User: Here is the target, a DUF4240 domain-containing protein from Armatimonas sp., or possibly one domain of it: MTREEFWQHIETTRLAAKNDPDAQCKQLKKYLKTLPDDELISFHTHFDALYAPTYRNDLWGAAYIINGGCSDDCFDYFRAWLIGRGQAAYEAALVSPDSLADVAEEEDCEQEELLSIAIGVWLKRHKKDWSDLEKDSPFPSTPNSDPGPAEWEEDDEESLTRLYPRLYEKFW

And here is the starting design, an 83-residue minibinder: SEEELQDYIQAQMELLEYYVKAGDAEAIADTKADFEKGLKETSDDDPESRAKIRELISLVEQMLSDPDNREEIMEKFKAVVAQ

Modelled complex:
């Protein structure tokens, strides 16, 4: 599976689901069940590679405004949601997190299931559990790196409006 | 909007073609359920779009009741989408 094919699968399922993150995962799971093992592994490999660079404090500030607070788990689900919005939204957000004002609605900015959706299909196909992956996994998992400096502060109108003017206006 | 509906129908057609090739009757049935939900969400003042969705639902029903002819029925489905 190429990176372009990965993004096409994200886009097709997003449109089929009318942007609903839970419905998108339902569509994507049905599609992934048709794929051979090497394509399931390739799907997750692309996801992991796109997911790792999103561990950034500037994206966390955007998630904070959108979700009205953002724990570590909330941010993990938000980063998956970002990939689920498609290549254009993903690339724009990496350049400027405030661009998420174009795609974010109050209720739909977490997508936990996407984190492991191909792994889940593979485990069920092979009648295995997550414990079977602890010793030997064909699926990459890139640990979080340094998220960079936090230039925003919780409940600080000055920093939030300066860094995220469009998101602040839309959600606050 | 009409563009969003066109994008939805096109995306569902692309997925449906995968399921027909795979012989996945459960996924084909789920496509019917998806279109039925979409019909509820389509405005009553857009009868052309509602009629198109009803015709697509009927074709998916035919795929489920006539599994030997799914590929032929899929070509009819594509023709309706292209209208």
């Amino acid at each position: 599976m190429t990176r372009e094919e990965f993004w096409q699968h994200i886009e097709t399922t997003r449109l089929a689901a009318k942007n609903d993150p839970d419905a998108q995962c339902k569509q994507l799971k049905k599609y992934l069940k048709t794929l051979p093992d090497d394509e399931l592994i390739s799907f997750h490999t692309h996801f992991d590679a796109l997911y790792a660079p999103t561990y950034r404090n500037d994206l966390w500030g955007a998630a904070y405004i959108i979700n009205g607070g953002c724990s570590d788990d909330c941010f993990d689900y938000f980063r998956a949601w970002l990939i689920g919005r498609g290549q254009a939204a993903y690339e724009a957000a990496l350049v400027s997190p405030d661009s998420l004002a174009d795609v974010a609605e109050e209720e739909d900015c977490e997508q936990e299931e996407l984190l492991s959706i191909a792994i889940g299909v593979w485990l069920k196909r092979h009648k295995k559990d997550w414990s079977d992956l602890e010793k030997d996994s064909p699926f990459p998992s890139t640990p979080n790196s340094d998220p960079g400096p936090a230039e925003w502060e919780e409940d600080d109108e000055e920093s939030l409006t300066r860094l995220y003017p469009r998101l602040y206006e839309k959600f606050w | 909007s009409e563009e969003e509906l066109q994008d939805y129908i096109q995306a569902q057609m692309e997925l449906l073609e995968y399921y027909v090739k795979a012989g996945d009757a459960e996924a084909i049935a789920d496509t019917k359920a998806d279109f039925e939900k979409g019909l509820k969400e389509t405005s009553d003042d857009d009868p052309e779009s509602r009629a198109k969705i009803r015709e697509l639902i009927s074709l998916v029903e035919q795929m489920l009741s006539d599994p030997d002819n799914r590929e032929e029925i899929m070509e009819k489905f594509k023709a309706v989408v292209a209208q």

Where do they meet?

Model: The site is mostly helical, including target T12, L15, A16, Q27, K30, Y31 and T34, with K18 in a loop. The binder's first helix lies across it, while its second supplies D30, D34 and E41, which pair with target K30, Q27 and K18, respectively. All structures and binding effects here are computed estimates, and only experiments could confirm them.

User: What happens with E to D at position 14?

Model: It is predicted to be tolerated, with no real gain. In the binder's first helix, E14 hydrogen-bonds to target T12, which the shorter D hardly reaches. Binder Y18 gains packing and a hydrogen bond with target T34. The starting design remains the running best.

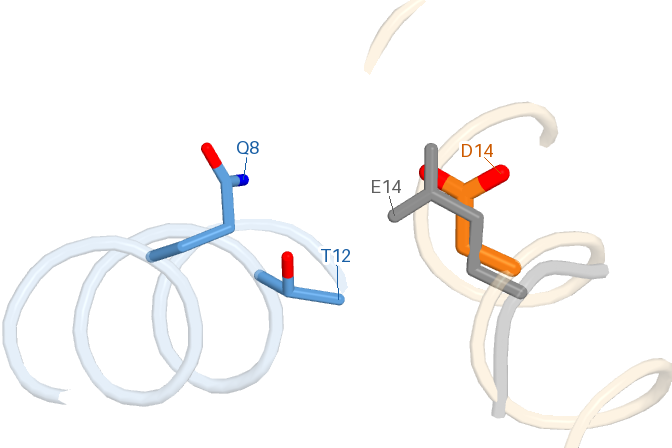
E to D at position 14 beside target Q8 and T12, with the old side chain gray, the new one orange and target residues blue. Throughout, dashed lines are the polar contacts of just the one model drawn; some don't hold up in repeat predictions, and the text doesn't count them.

User: And Y to K at position 19?

Model: The predicted effect is strongly negative. Binder Y19 rests against target K30 and T34, whereas K only grazes target Q27, and binder E41 loses its salt bridge to target K18. A broad ring probably suits this surface better than a flexible positive chain beside a target lysine.

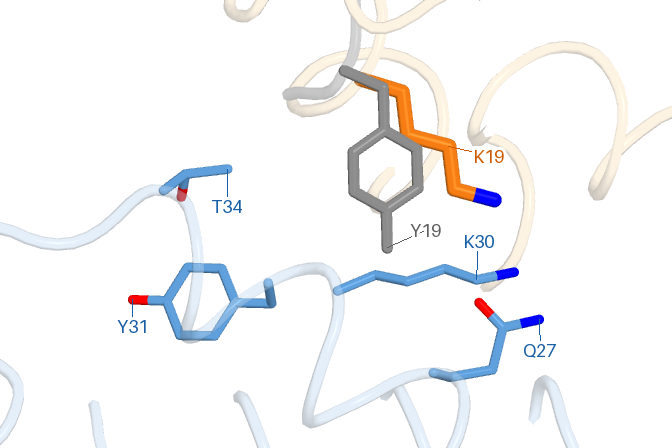
Y to K at position 19, with target Q27, K30, Y31 and T34.

User: How about Y to E at position 8?

Model: This variant is a much poorer predicted binder. Binder Y8 covers target A16 and K18. E keeps contact with K18 and forms a salt bridge to it, but leaves A16. Binder D34 gains a salt bridge to target K30, while binder Q12 loses its hydrogen bond to the target A16 backbone. The new charge pairs apparently cannot replace the ring's packing.

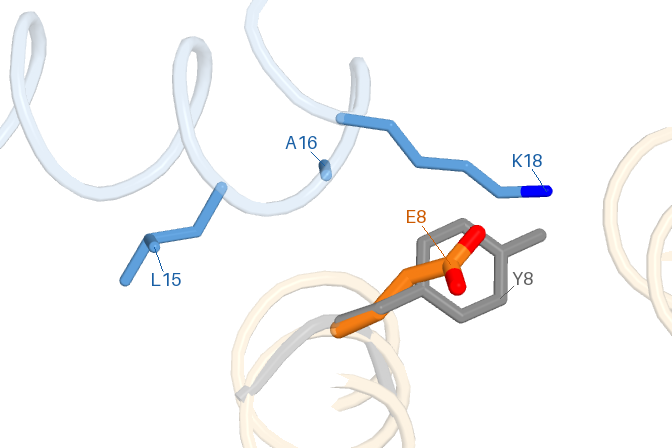
Y to E at position 8, with target L15, A16 and K18.

User: What does E to Y at position 14 do?

Model: It is predicted to be damaging. Y trades the hydrogen bond with target T12 for one with H9, and lies against target Q8, H9 and T12. Binder L15 picks up target T13, and binder Q12 again loses its backbone hydrogen bond. The added contacts bring no benefit, perhaps because the bulky ring alters how the helix sits.

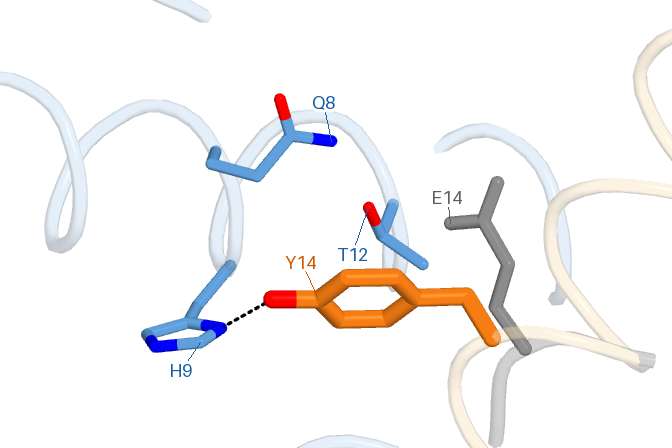
E to Y at position 14, with target Q8, H9 and T12.

User: What about D to T at position 34?

Model: The predicted effect is negative, and large. From the second helix, binder D34 hydrogen-bonds to target Q27, but T makes no lasting contact with the target. The salt bridge between binder E41 and target K18 also disappears. The carboxylate likely helps hold this helix in place in a way a short, branched side chain cannot.

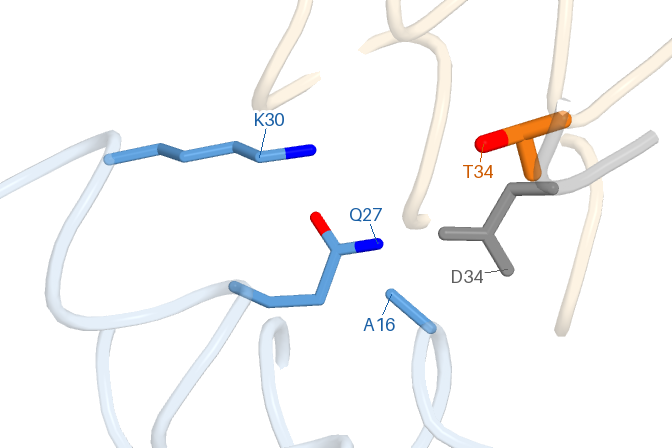
D to T at position 34, with target A16, Q27 and K30.

User: How does Y to M at position 18 fare?

Model: The predicted effect is neutral, so the running best is unchanged. Binder Y18 leans on target Y31, and M does the same, suggesting that this contact needs no aromatic ring from the binder.

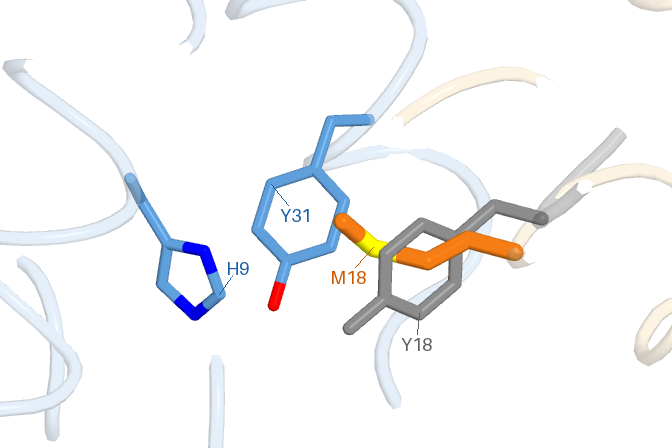
Y to M at position 18, with target H9 and Y31.

User: And G to A at position 38?

Model: It is predicted to be advantageous, and this variant becomes the running best. The contacts don't explain why: both residues merely brush target K18, and binder Q12 loses its hydrogen bond to the target A16 backbone. Alanine favors helices more than glycine does, so it may steady the binder's second helix.

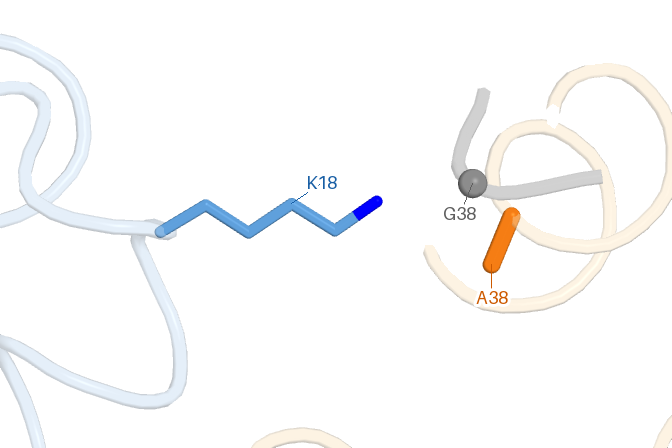
G to A at position 38, with target K18.

User: With A38 in place, what about Q to F at position 12?

Model: That gives a far poorer predicted binder. Binder Q12 sits against target A16. F keeps that contact and extends to target Q27, while binder L15 loses its own contact with Q27. The ring may be crowding out a neighbor that fits there better.

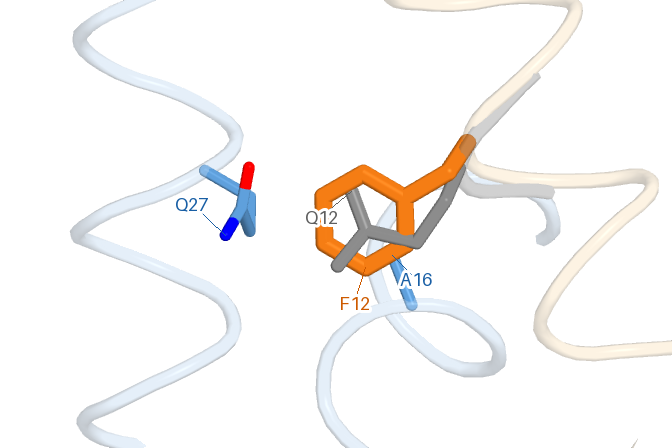
Q to F at position 12, with target A16 and Q27.

User: What comes of V to L at position 60?

Model: It is predicted to be tolerated, without improving on the running best. The position lies in the binder's third helix, where neither side chain makes sustained contact with the target, so a conservative swap plausibly matters little.

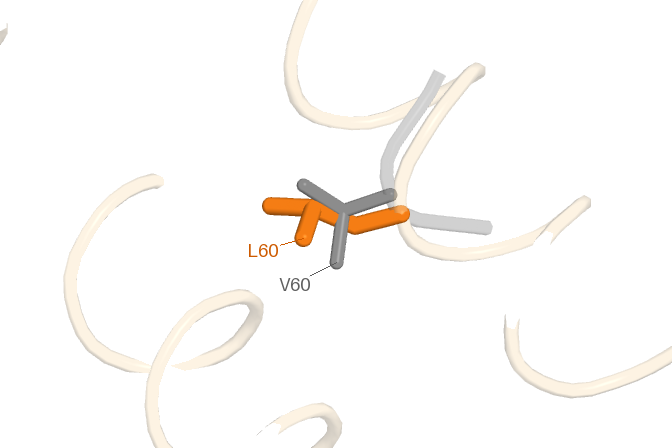
V to L at position 60, with no target residue near enough to be drawn.

User: And A to L at position 22?

Model: Predicted binding is about the same, so A stays. Either residue at this first-helix position touches target T34. With L, binder Y18 gains packing and a hydrogen bond with T34, while binder L15 loses target Q27, changes that may offset each other.

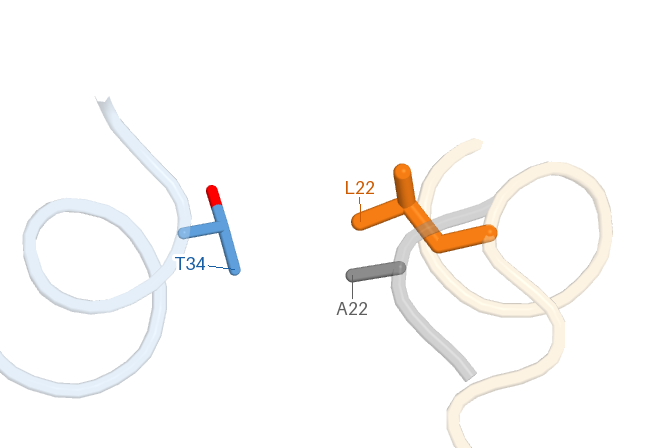
A to L at position 22, with target T34.

User: What does Y to V at position 8 do?

Model: This substitution is predicted to be very damaging. V still touches target K18 but gives up A16. Binder D7 loses contact with target L15, and the salt bridge to target K30 passes from binder D30 to D34. Both E and V lose A16 here, suggesting that the position needs tyrosine's reach and broad face, and that a small hydrophobic group is not enough.

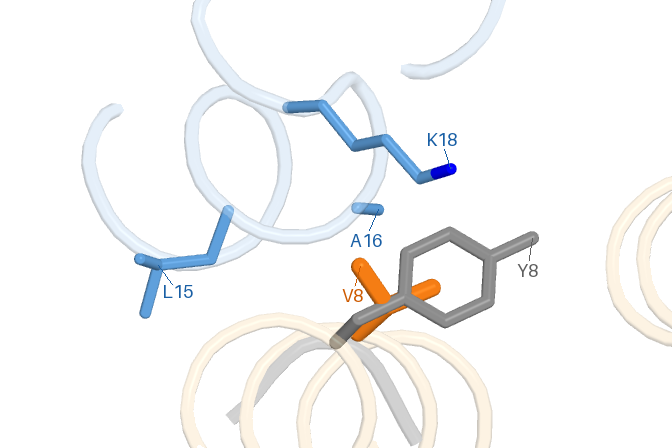
Y to V at position 8, with target L15, A16 and K18.

User: How about L to S at position 15?

Model: The predicted effect is sharply negative. In the running best, binder L15 nestles among target T12, T13 and Q27. With S, the binder's placement is too uncertain for its contacts to be described. A small polar side chain probably leaves a gap where leucine anchors the helix.

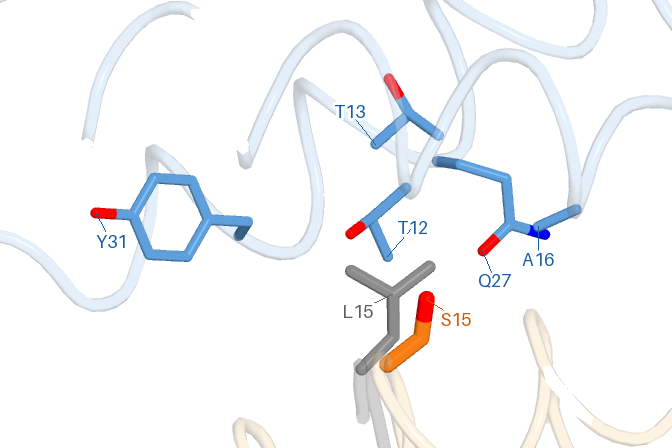
L to S at position 15, with target T12, T13, A16, Q27 and Y31.

User: And E to D at position 41?

Model: The predicted effect is essentially nil, and E is kept. Both acidic residues form a salt bridge from the binder's second helix to target K18, whose long, flexible side chain can presumably adjust to either length.

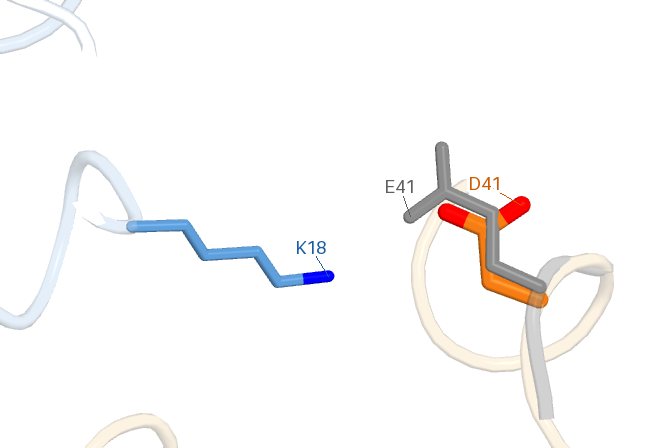
E to D at position 41, with target K18.

User: What happens with Y to A at position 18?

Model: This variant is a better predicted binder and becomes the running best. Binder A18 still touches target Y31, and binder L15 now reaches Y31 too. Removing bulk may let the helix settle against that ring, which would fit the lack of gain from the fairly large M.

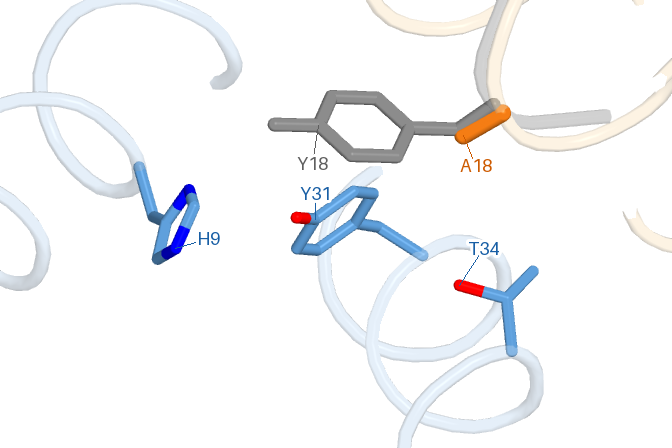
Y to A at position 18, with target H9, Y31 and T34.

User: On top of A38 and A18, what about A to E at position 27?

Model: It is predicted to be highly damaging. Binder A27, in the second helix, scarcely meets target K30, whereas E lies against it without forming a salt bridge. The contacts give no clear cause, though the extra bulk or an unpaired charge close to binder D30 could be costly.

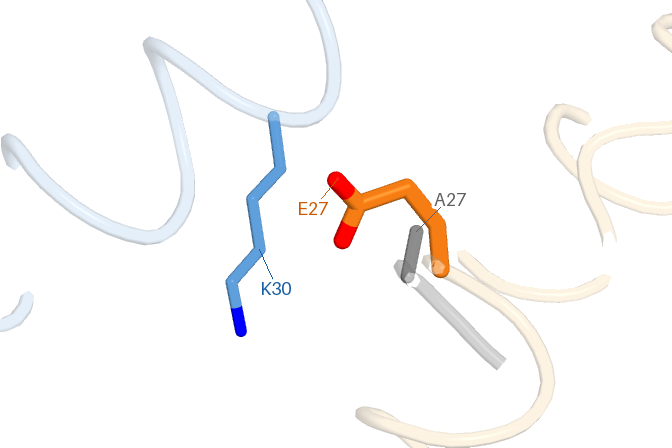
A to E at position 27, with target K30.

User: How does E to A at position 14 fare?

Model: It is predicted to be tolerated, and the running best keeps E. A gives up the hydrogen bond to target T12 and only skims that residue. Together with the result for D, this suggests the bond contributes little, and that the trouble with Y is more likely its size.

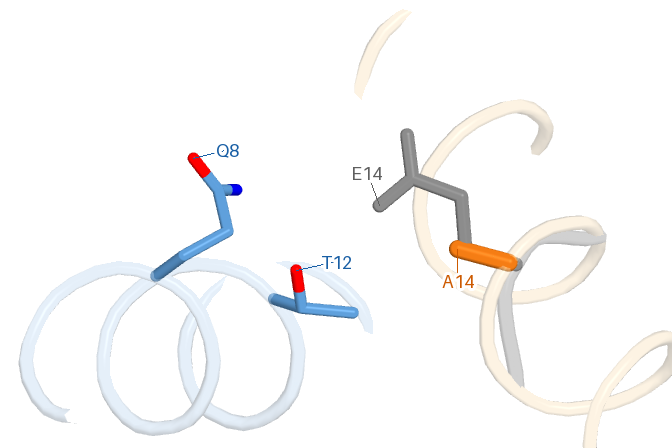
E to A at position 14, with target Q8 and T12.

User: And A to K at position 11?

Model: The predicted effect is heavily negative. Binder A11 fits against target T12, L15 and A16. K touches the same residues, but binder D7 loses contact with target L15. A long, charged chain probably cannot fit this snug, largely nonpolar spot without nudging the helix away.

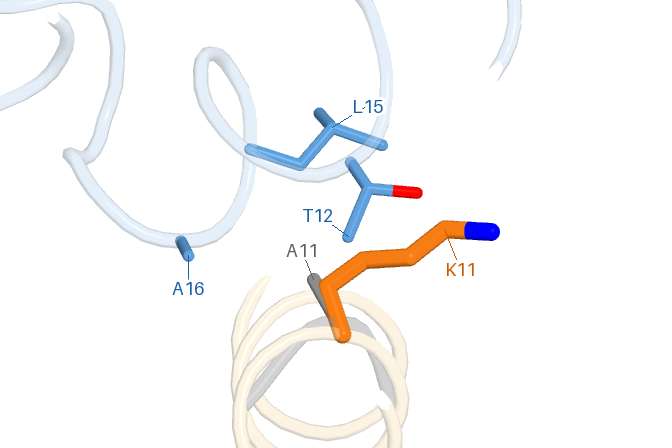
A to K at position 11, with target T12, L15 and A16.

User: Which design comes out best overall?

Model: The one carrying G to A at position 38 and Y to A at position 18. It is a far better predicted binder than the starting design, and its interface is modelled with confidence.

Its sequence is: SEEELQDYIQAQMELLEAYVKAGDAEAIADTKADFEKALKETSDDDPESRAKIRELISLVEQMLSDPDNREEIMEKFKAVVAQ

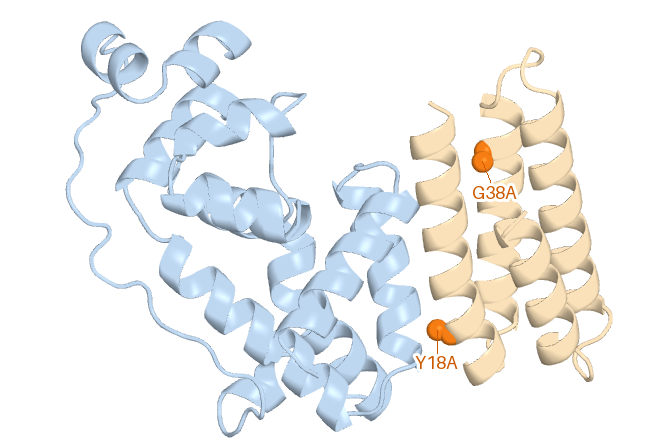
The whole final complex, with the target pale blue, the binder pale orange and the side chains that differ from the start as orange spheres.

User: So what does this target want from a binder?

Model: The predictions favor a closely fitting first helix. On the binder, that means aromatic Y8 over target A16 and K18, small A11 against target T12, L15 and A16, hydrophobic L15 among target T12, Q27 and Y31, and aromatic Y19 on target K30 and T34. A small residue at binder position 18 appears to suit target Y31.

In the second helix, they favor A over G at position 38, and D34 for its hydrogen bond to target Q27. Binder position 41 pairs with target K18 as either E or D. Binder D30 pairs with target K30, though no variant tests its importance. Binder positions 22 and 60 accept L, and position 14 accepts D or A.

In the binder, the predictions argue against large rings at positions 12 and 14, long charged side chains at 11 and 27, and giving up Y8, L15, Y19 or D34. Extra contacts alone do not improve predicted binding here, and both gains come from alanine, probably through a closer fit and a steadier helix.